The target is a PCRF domain-containing protein from a Chloroflexota bacterium, possibly just one domain of it: MTNLNADDQSPEKHPSGDKAQVERYQQLVLEYEKLAAEIDGLLMRNDGGTEEMSDEDYRRYRKLADQRDEVHNQLRHLESILFDDN

The starting binder is a nanobody, numbered sequentially along its chain: QVQLVETGGGLVQAGGSLRLSCVASGGTSRISSMGWFRQAPGKERDFVAGIYLSGGVTYYQDSVKGRFTISRDNAKNTVYLQMNSLKPEDTAVYYCKALVRGPDSSFERYGVWGRGTLVTVSS

Modelled complex:
């Protein structure tokens, strides 16, 4: 007696595009918060601004800020896809 | 418009403890971080400790790590500095500072300072 389902698999449901995008959104929120915390720590140690930063601290600040901005752009894009303007 | 009020300063013997509090009011939803600085007579104002309010990530100057603990109560818009094992070199005016987001959410921070509270540690 042959196995009725031995080689016959129902097509696997593909992950929902919405579910995968929601998970990516959540990951980006965590990354944004990590970058924001690192930026605030650097600003705090430099009197809350960039004016008194050493050249090294300023370069690190710029790198972090650029990374945060890229993550922010991706978050705004996903928000427009996932959440209708209400 | 953000305003900060520090309390808890005073005179304490070396080895003792104090807890400083900083209560924020006015526009507190825009505060991203709060922290403590100190200025001893004749010295520059130095960073002591800070906390990122959303996630609770803390930052410490090396000289106070292990002795001082910063904590927060977001519901009360309050940050605390628990200072243990105090030394005479901890004597300073302690200032609360808040980093406040500007209207542009991506880049601007500006600082707001409290009036300061004096901590004197006697030997």
């Amino acid at each position: 007696m042959t196995n009725l389902n031995a080689d016959d698999q129902s097509p696997e449901k593909h992950p929902s595009g919405d579910k995968a995008q929601v998970e990516r959104y959540q990951q980006l929120v965590l990354e944004y918060e990590k970058l924001a915390a690192e930026i605030d720590g650097l600003l705090m140690r430099n009197d809350g601004g960039t004016e008194e930063m050493s050249d090294e601290d300023y370069r690190r600040y710029r790198k972090l800020a650029d990374q945060r901005d890229e993550v922010h752009n991706q978050l705004r894009h996903l928000e427009s896809i996932l959440f209708d303007d209400n | 418009q953000v305003q900060l009020v520090e309390t808890g300063g005073g005179l304490v013997q070396a080895g003792g403890s104090l807890r400083l509090s900083c209560v924020a009011s006015g526009g507190t939803s825009r505060i991203s971080s709060m922290g403590w600085f100190r200025q001893a007579p004749g010295k520059e104002r130095d960073f002591v400790a800070g906390i990122y309010l959303s996630g609770g990530v803390t930052y410490y100057q090396d000289s106070v790590k292990g002795r001082f603990t910063i904590s927060r109560d977001n519901a009360k818009n309050t940050v605390y500095l628990q200072m243990n094992s105090l030394k005479p070199e901890d004597t300073a005016v302690y200032y609360c500072k808040a980093l406040v987001r500007g209207p542009d959410s991506s880049f601007e921070r500006y600082g707001v300072w409290g009036r300061g509270t004096l901590v004197t540690v006697s030997s």

The target's site is mostly helical, with acidic Glu33 and Asp40, small Ala36, Ala37 and Gly41, and hydrophobic Leu43 and Met44. A loop adds Asp47 and Gly48, and another helical stretch adds Arg68, Asp69 and His72.

All structures and binding outcomes here are computed, not measured. Each round mutates the binder and compares it with the parent, the best design so far.

In round 1, is there any binding benefit from Ser33Thr with Phe107Asp?

Result: Yes, a predicted benefit, and this becomes the parent. In CDR1, Thr33 keeps serine's hydrogen bond to target Asp40 and also reaches Met44. In CDR3, Phe107 rests against target Arg68 and Asp69, whereas Asp107 forms a salt bridge with Arg68 and a hydrogen bond to target Tyr32, despite the like charge of Asp69 nearby. Either mutation could account for the gain.

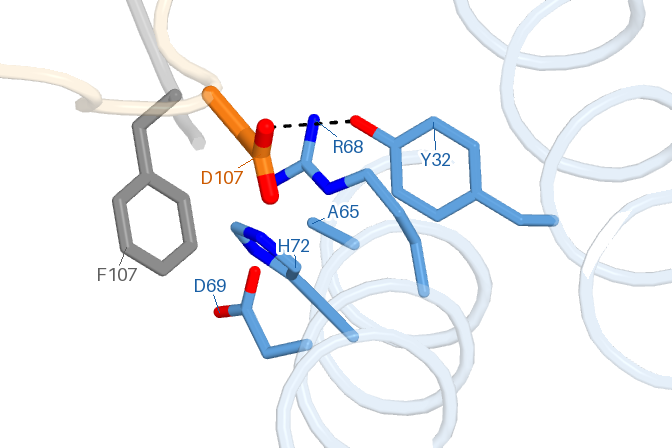
Phe107Asp near target Tyr32, Arg68, Asp69 and His72, with the old side chain gray, the new one orange and target residues blue. Dashes in these pictures mark polar contacts in a single prediction; only those that persist from model to model count as bonds in the text.

What affinity change is expected from Asp107Lys in round 2?

Result: None to speak of is predicted, so the parent stays. Lysine gives up the salt bridge and hydrogen bond and only grazes target Arg68, which suggests those bonds are dispensable.

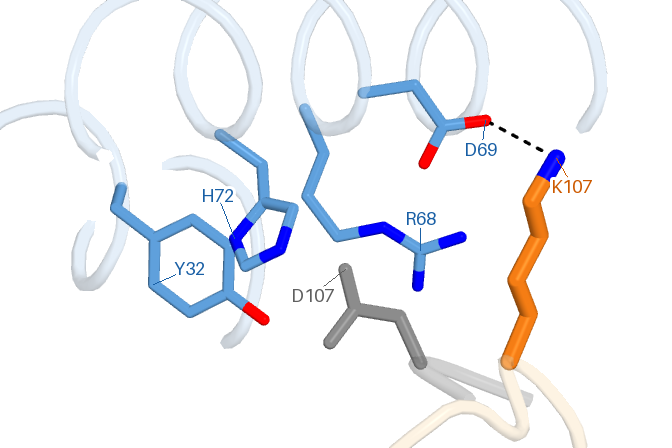
Asp107Lys near target Tyr32, Arg68, Asp69 and His72.

Does round 3, Ser54Asp with Tyr59Asn, give the target a stronger partner?

Result: No, a weaker one in the model. In CDR2, Ser54 hydrogen-bonds to target Glu33, while Tyr59 bonds to the backbone of target Ala37 and covers Gly41. Asp54 and Asn59 merely brush Glu33 and Arg45, respectively. The pose shifts, and binder Tyr52 loses its hydrogen bond to Glu33. Charge repulsion and the missing ring may both contribute.

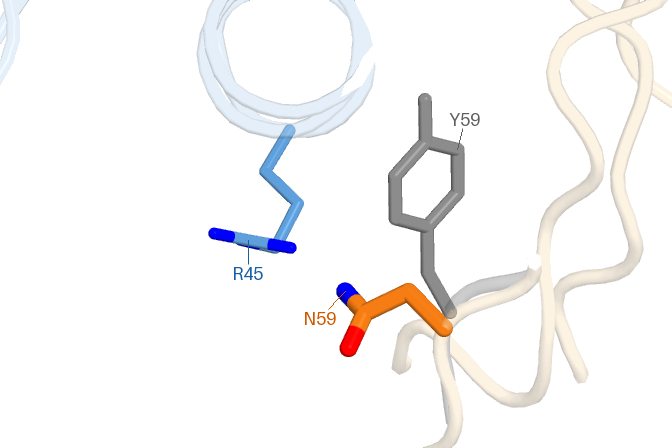
Tyr59Asn near target Arg45, with the old binder laid onto the new pose.

Does binding benefit from Ser32Arg with Tyr52Ser in round 4?

Result: No, the pair is a large predicted liability. In the parent, Ser32 hydrogen-bonds to target Asp40, and Tyr52 of CDR2 bonds to Glu33 while lying across Ala36, Ala37 and Asp40. The variant has no reliable pose, so its contacts cannot be read.

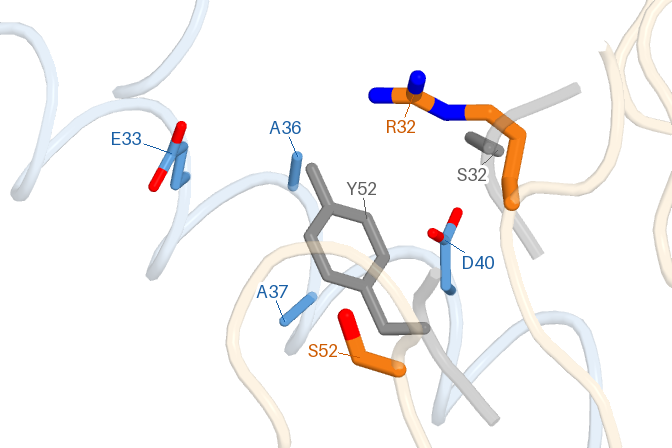
Tyr52Ser and Ser32Arg near target Glu33, Ala36, Ala37 and Asp40.

How is affinity expected to change with Tyr52His in round 5?

Result: A large predicted decrease, with no dependable pose. Histidine is aromatic and can hydrogen-bond, but it is probably too short to both cover the target's alanines and reach Glu33.

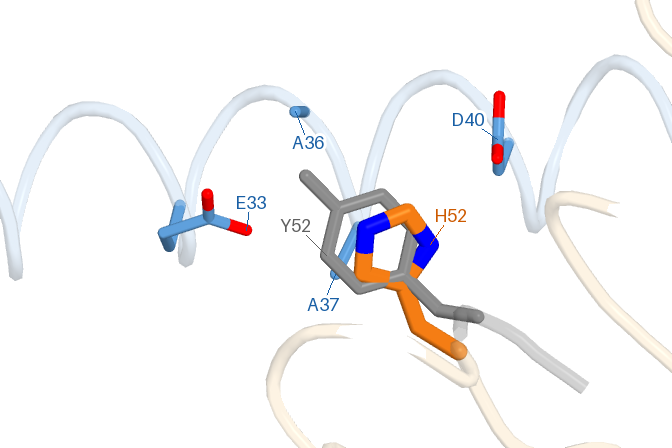
Tyr52His near target Glu33, Ala36, Ala37 and Asp40.

Does Thr33Asn make a stronger partner in round 6?

Result: No, a far weaker one is predicted, and its placement is uncertain. Thr33 offers target Asp40 a hydroxyl and Met44 a methyl group. Asparagine's longer, polar side chain may fit neither role.

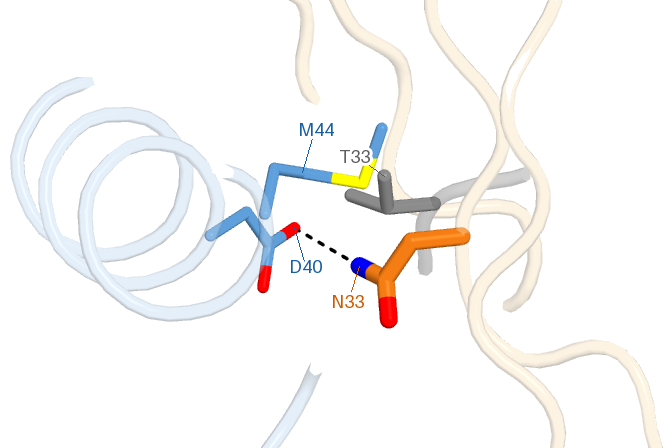
Thr33Asn near target Asp40 and Met44.

In round 7, is anything gained from Met34His with Lys97Asn?

Result: No, the model shows a large liability and no trustworthy pose. Met34 of CDR1 hardly meets target Met44, while Lys97 of CDR3 hydrogen-bonds to the backbone of target Asp47. Asparagine may fall short of that loop, or histidine may disturb the nanobody's core.

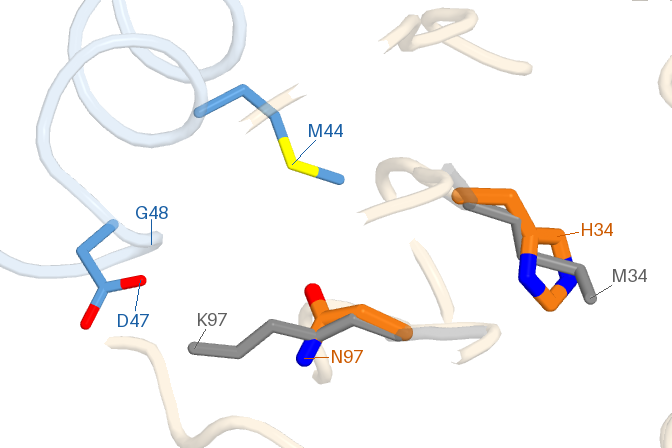
Lys97Asn and Met34His near target Met44, Asp47 and Gly48, with the variant laid onto the earlier design's pose.

What is the expected affinity change for Ser32His with Asp107Thr in round 8?

Result: A large predicted decrease, without a credible pose. The pair removes Ser32's hydroxyl beside target Asp40 and Asp107's charge beside Arg68. Since position 107 tolerates lysine, the bulky histidine is the likelier cause, though it is not tested alone.

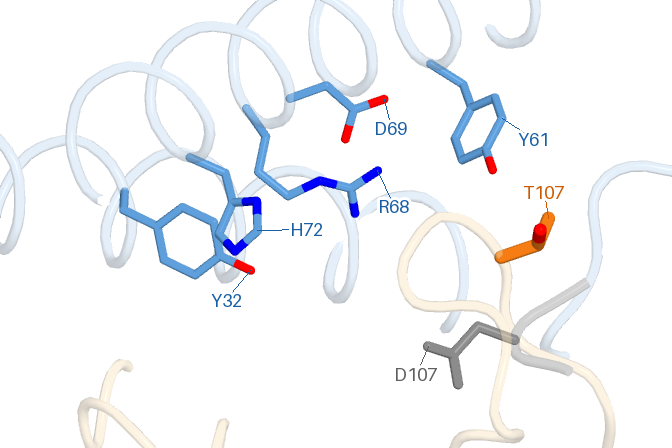
Asp107Thr near target Tyr32, Tyr61, Arg68, Asp69 and His72.

Does round 9, Ser32Thr with Ser105Asn, give the target a stronger partner?

Result: Yes, a stronger one in the model, and both mutations carry forward. Thr32 keeps the hydrogen bond to target Asp40, and CDR3 position 105 makes no lasting target contact before or after. The contacts do not explain the gain.

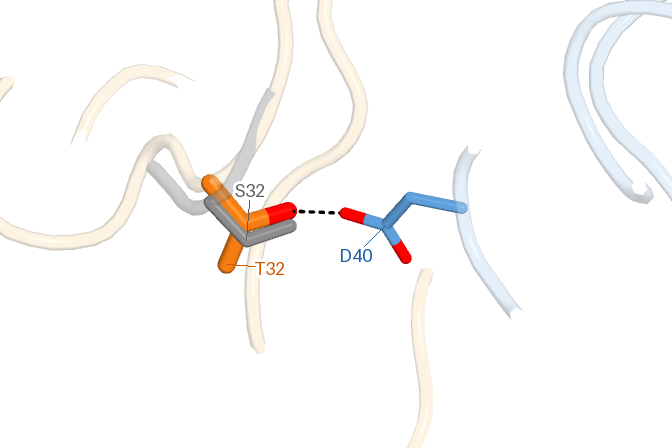
Ser32Thr near target Asp40.

Is there any binding benefit from Tyr59Trp with Arg109Lys in round 10?

Result: None; the pair is a predicted liability. Trp59 sits against target Ala37 and Gly41 but lacks tyrosine's backbone hydrogen bond. In CDR3, Lys109 keeps arginine's salt bridge to target Asp40 and gains a backbone bond to Gly48, but loses contact with Leu43. Either loss could matter.

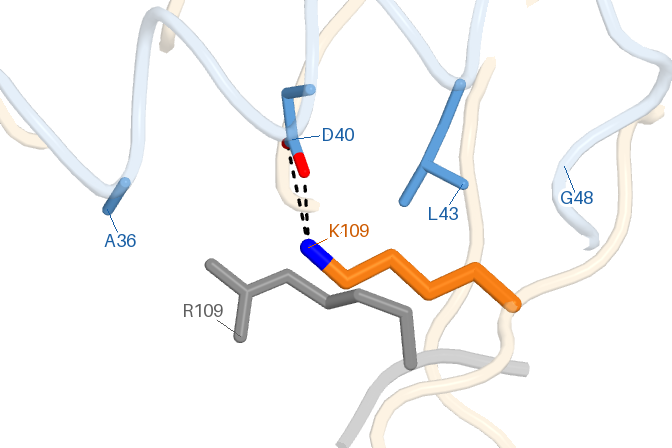
Arg109Lys near target Ala36, Asp40, Leu43 and Gly48.

What affinity change is expected from Gly55Leu in round 11?

Result: A predicted increase, making this the new parent. Gly55 in CDR2 has no steady contact, whereas leucine settles against target Glu33 and Lys34. Charged residues have nonpolar stems, which leucine plausibly covers.

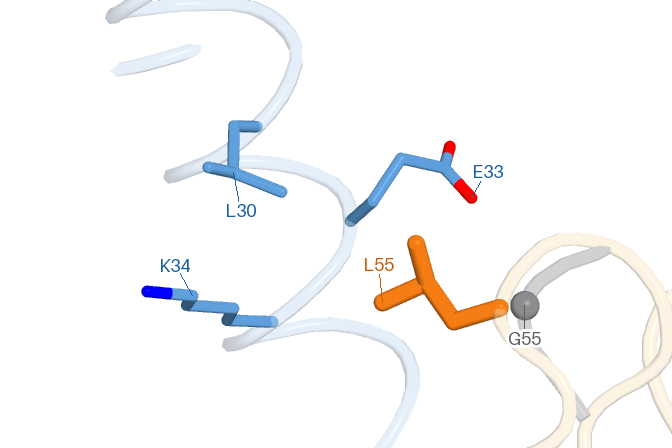
Gly55Leu near target Leu30, Glu33 and Lys34.

Does Tyr59Asp make a stronger partner in round 12?

Result: No, a weaker one is predicted. Asp59 gains a salt bridge to target Arg45 but gives up tyrosine's contacts with Ala37 and Gly41, and binder Val57 also leaves Ala37. The new charge pair apparently cannot repay the lost fit.

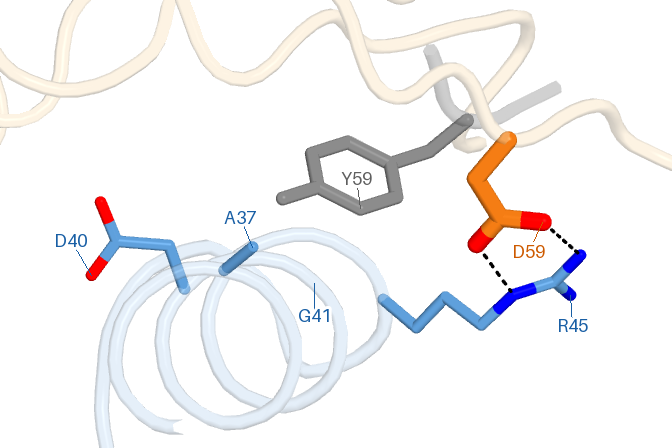
Tyr59Asp near target Ala37, Asp40, Gly41 and Arg45.

Does binding benefit from Tyr52Ile in round 13?

Result: No, it is a large predicted liability, with no reliable pose. Isoleucine has neither a flat ring for the target's alanines nor a hydroxyl for Glu33, so hydrophobicity alone seems insufficient.

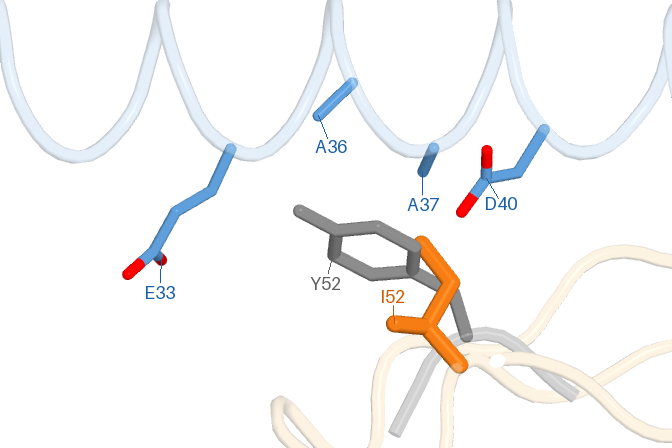
Tyr52Ile near target Glu33, Ala36, Ala37 and Asp40.

How is affinity expected to change with Tyr52Ala in round 14?

Result: A large predicted decrease, and the model cannot place the binder with confidence. A methyl group presumably leaves bare the target surface that tyrosine covers from Glu33 to Asp40.

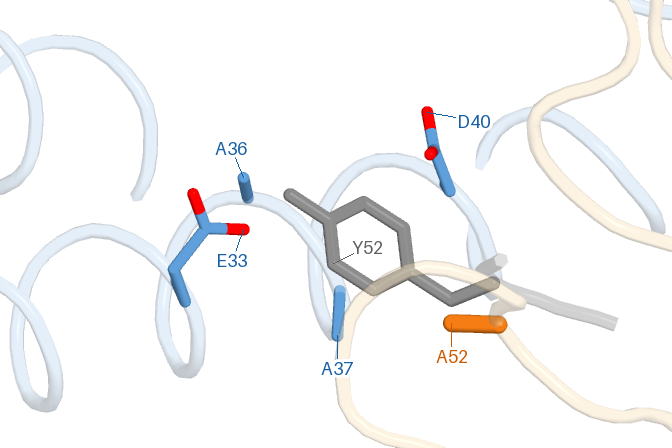
Tyr52Ala near target Glu33, Ala36, Ala37 and Asp40.

Does round 15, Thr32Asp with Leu55Glu, give the target a stronger partner?

Result: No, a far weaker one in the model, with no dependable pose. Thr32 bonds to target Asp40 and Leu55 leans on Glu33 and Lys34, so each mutation puts an acid beside an acid. Repulsion is plausible at either place.

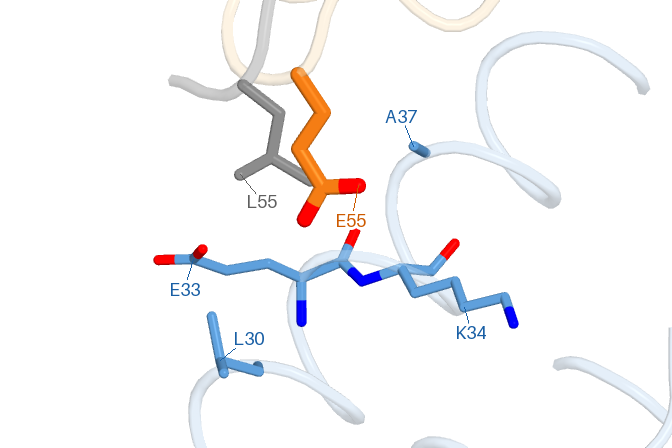
Leu55Glu near target Leu30, Glu33, Lys34 and Ala37.

In round 16, is anything gained from Thr32His with Tyr52Asn?

Result: No, the pair is a large predicted liability, and the pose is unresolved. It removes both the hydroxyl that meets target Asp40 and the ring over Ala36 and Ala37. Other replacements of Tyr52 do this much harm alone, so the effect of His32 is unclear.

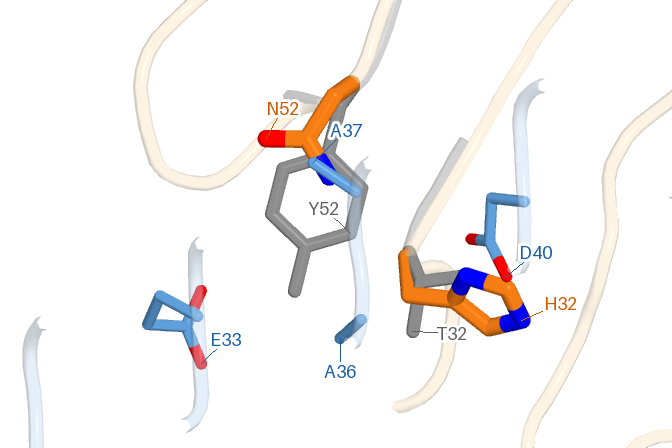
Tyr52Asn and Thr32His near target Glu33, Ala36, Ala37 and Asp40, with the variant laid onto the earlier design's pose.

What is the expected affinity change for Leu55Asp in round 17?

Result: A large predicted decrease. Leucine's contact with target Glu33 and Lys34 gives way to a faint touch on Glu33 and Ala37, and binder Lys97 and Leu99 lose contact with target Gly48. Aspartate probably both covers less surface and repels Glu33.

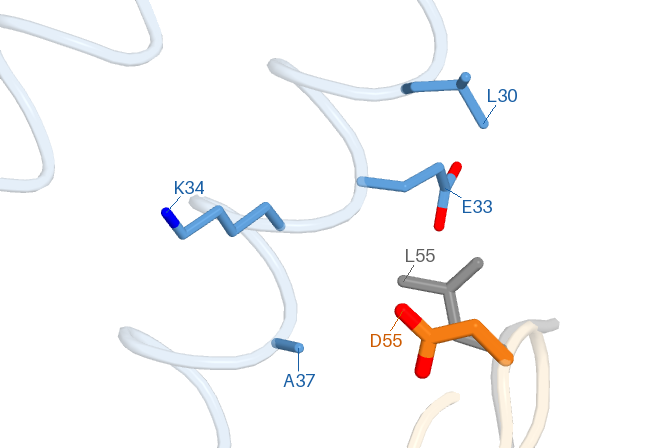
Leu55Asp near target Leu30, Glu33, Lys34 and Ala37.

The best design comes from round 11 and carries Ser32Thr, Ser33Thr, Gly55Leu, Ser105Asn and Phe107Asp. It is predicted to bind far better than the start, with a confidently modelled interface.

Its sequence is: QVQLVETGGGLVQAGGSLRLSCVASGGTSRITTMGWFRQAPGKERDFVAGIYLSLGVTYYQDSVKGRFTISRDNAKNTVYLQMNSLKPEDTAVYYCKALVRGPDNSDERYGVWGRGTLVTVSS

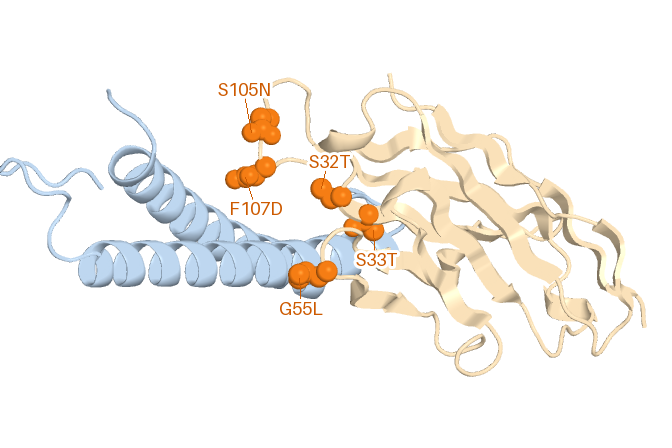
The whole final complex, with the target pale blue, the binder pale orange and side chains that differ from the start as orange spheres.

For this target, the predictions favor small hydroxyl side chains at binder positions 32 and 33 and arginine at 109, all meeting target Asp40. Along the helix they favor tyrosine at binder position 52 above all, tyrosine at 59, and nonpolar leucine at 55. Binder Phe37, Phe47 and Leu99 surround target Met44, though they are never varied, and Ser54 and Lys97 supply hydrogen bonds that are tested only in paired mutations. Position 107 accepts either aspartate or lysine.

The predictions disfavor replacing either tyrosine, putting asparagine at 33, and bringing acidic side chains close to target Glu33. Bulky or charged residues at binder position 32 also look risky, although that evidence comes only from pairs.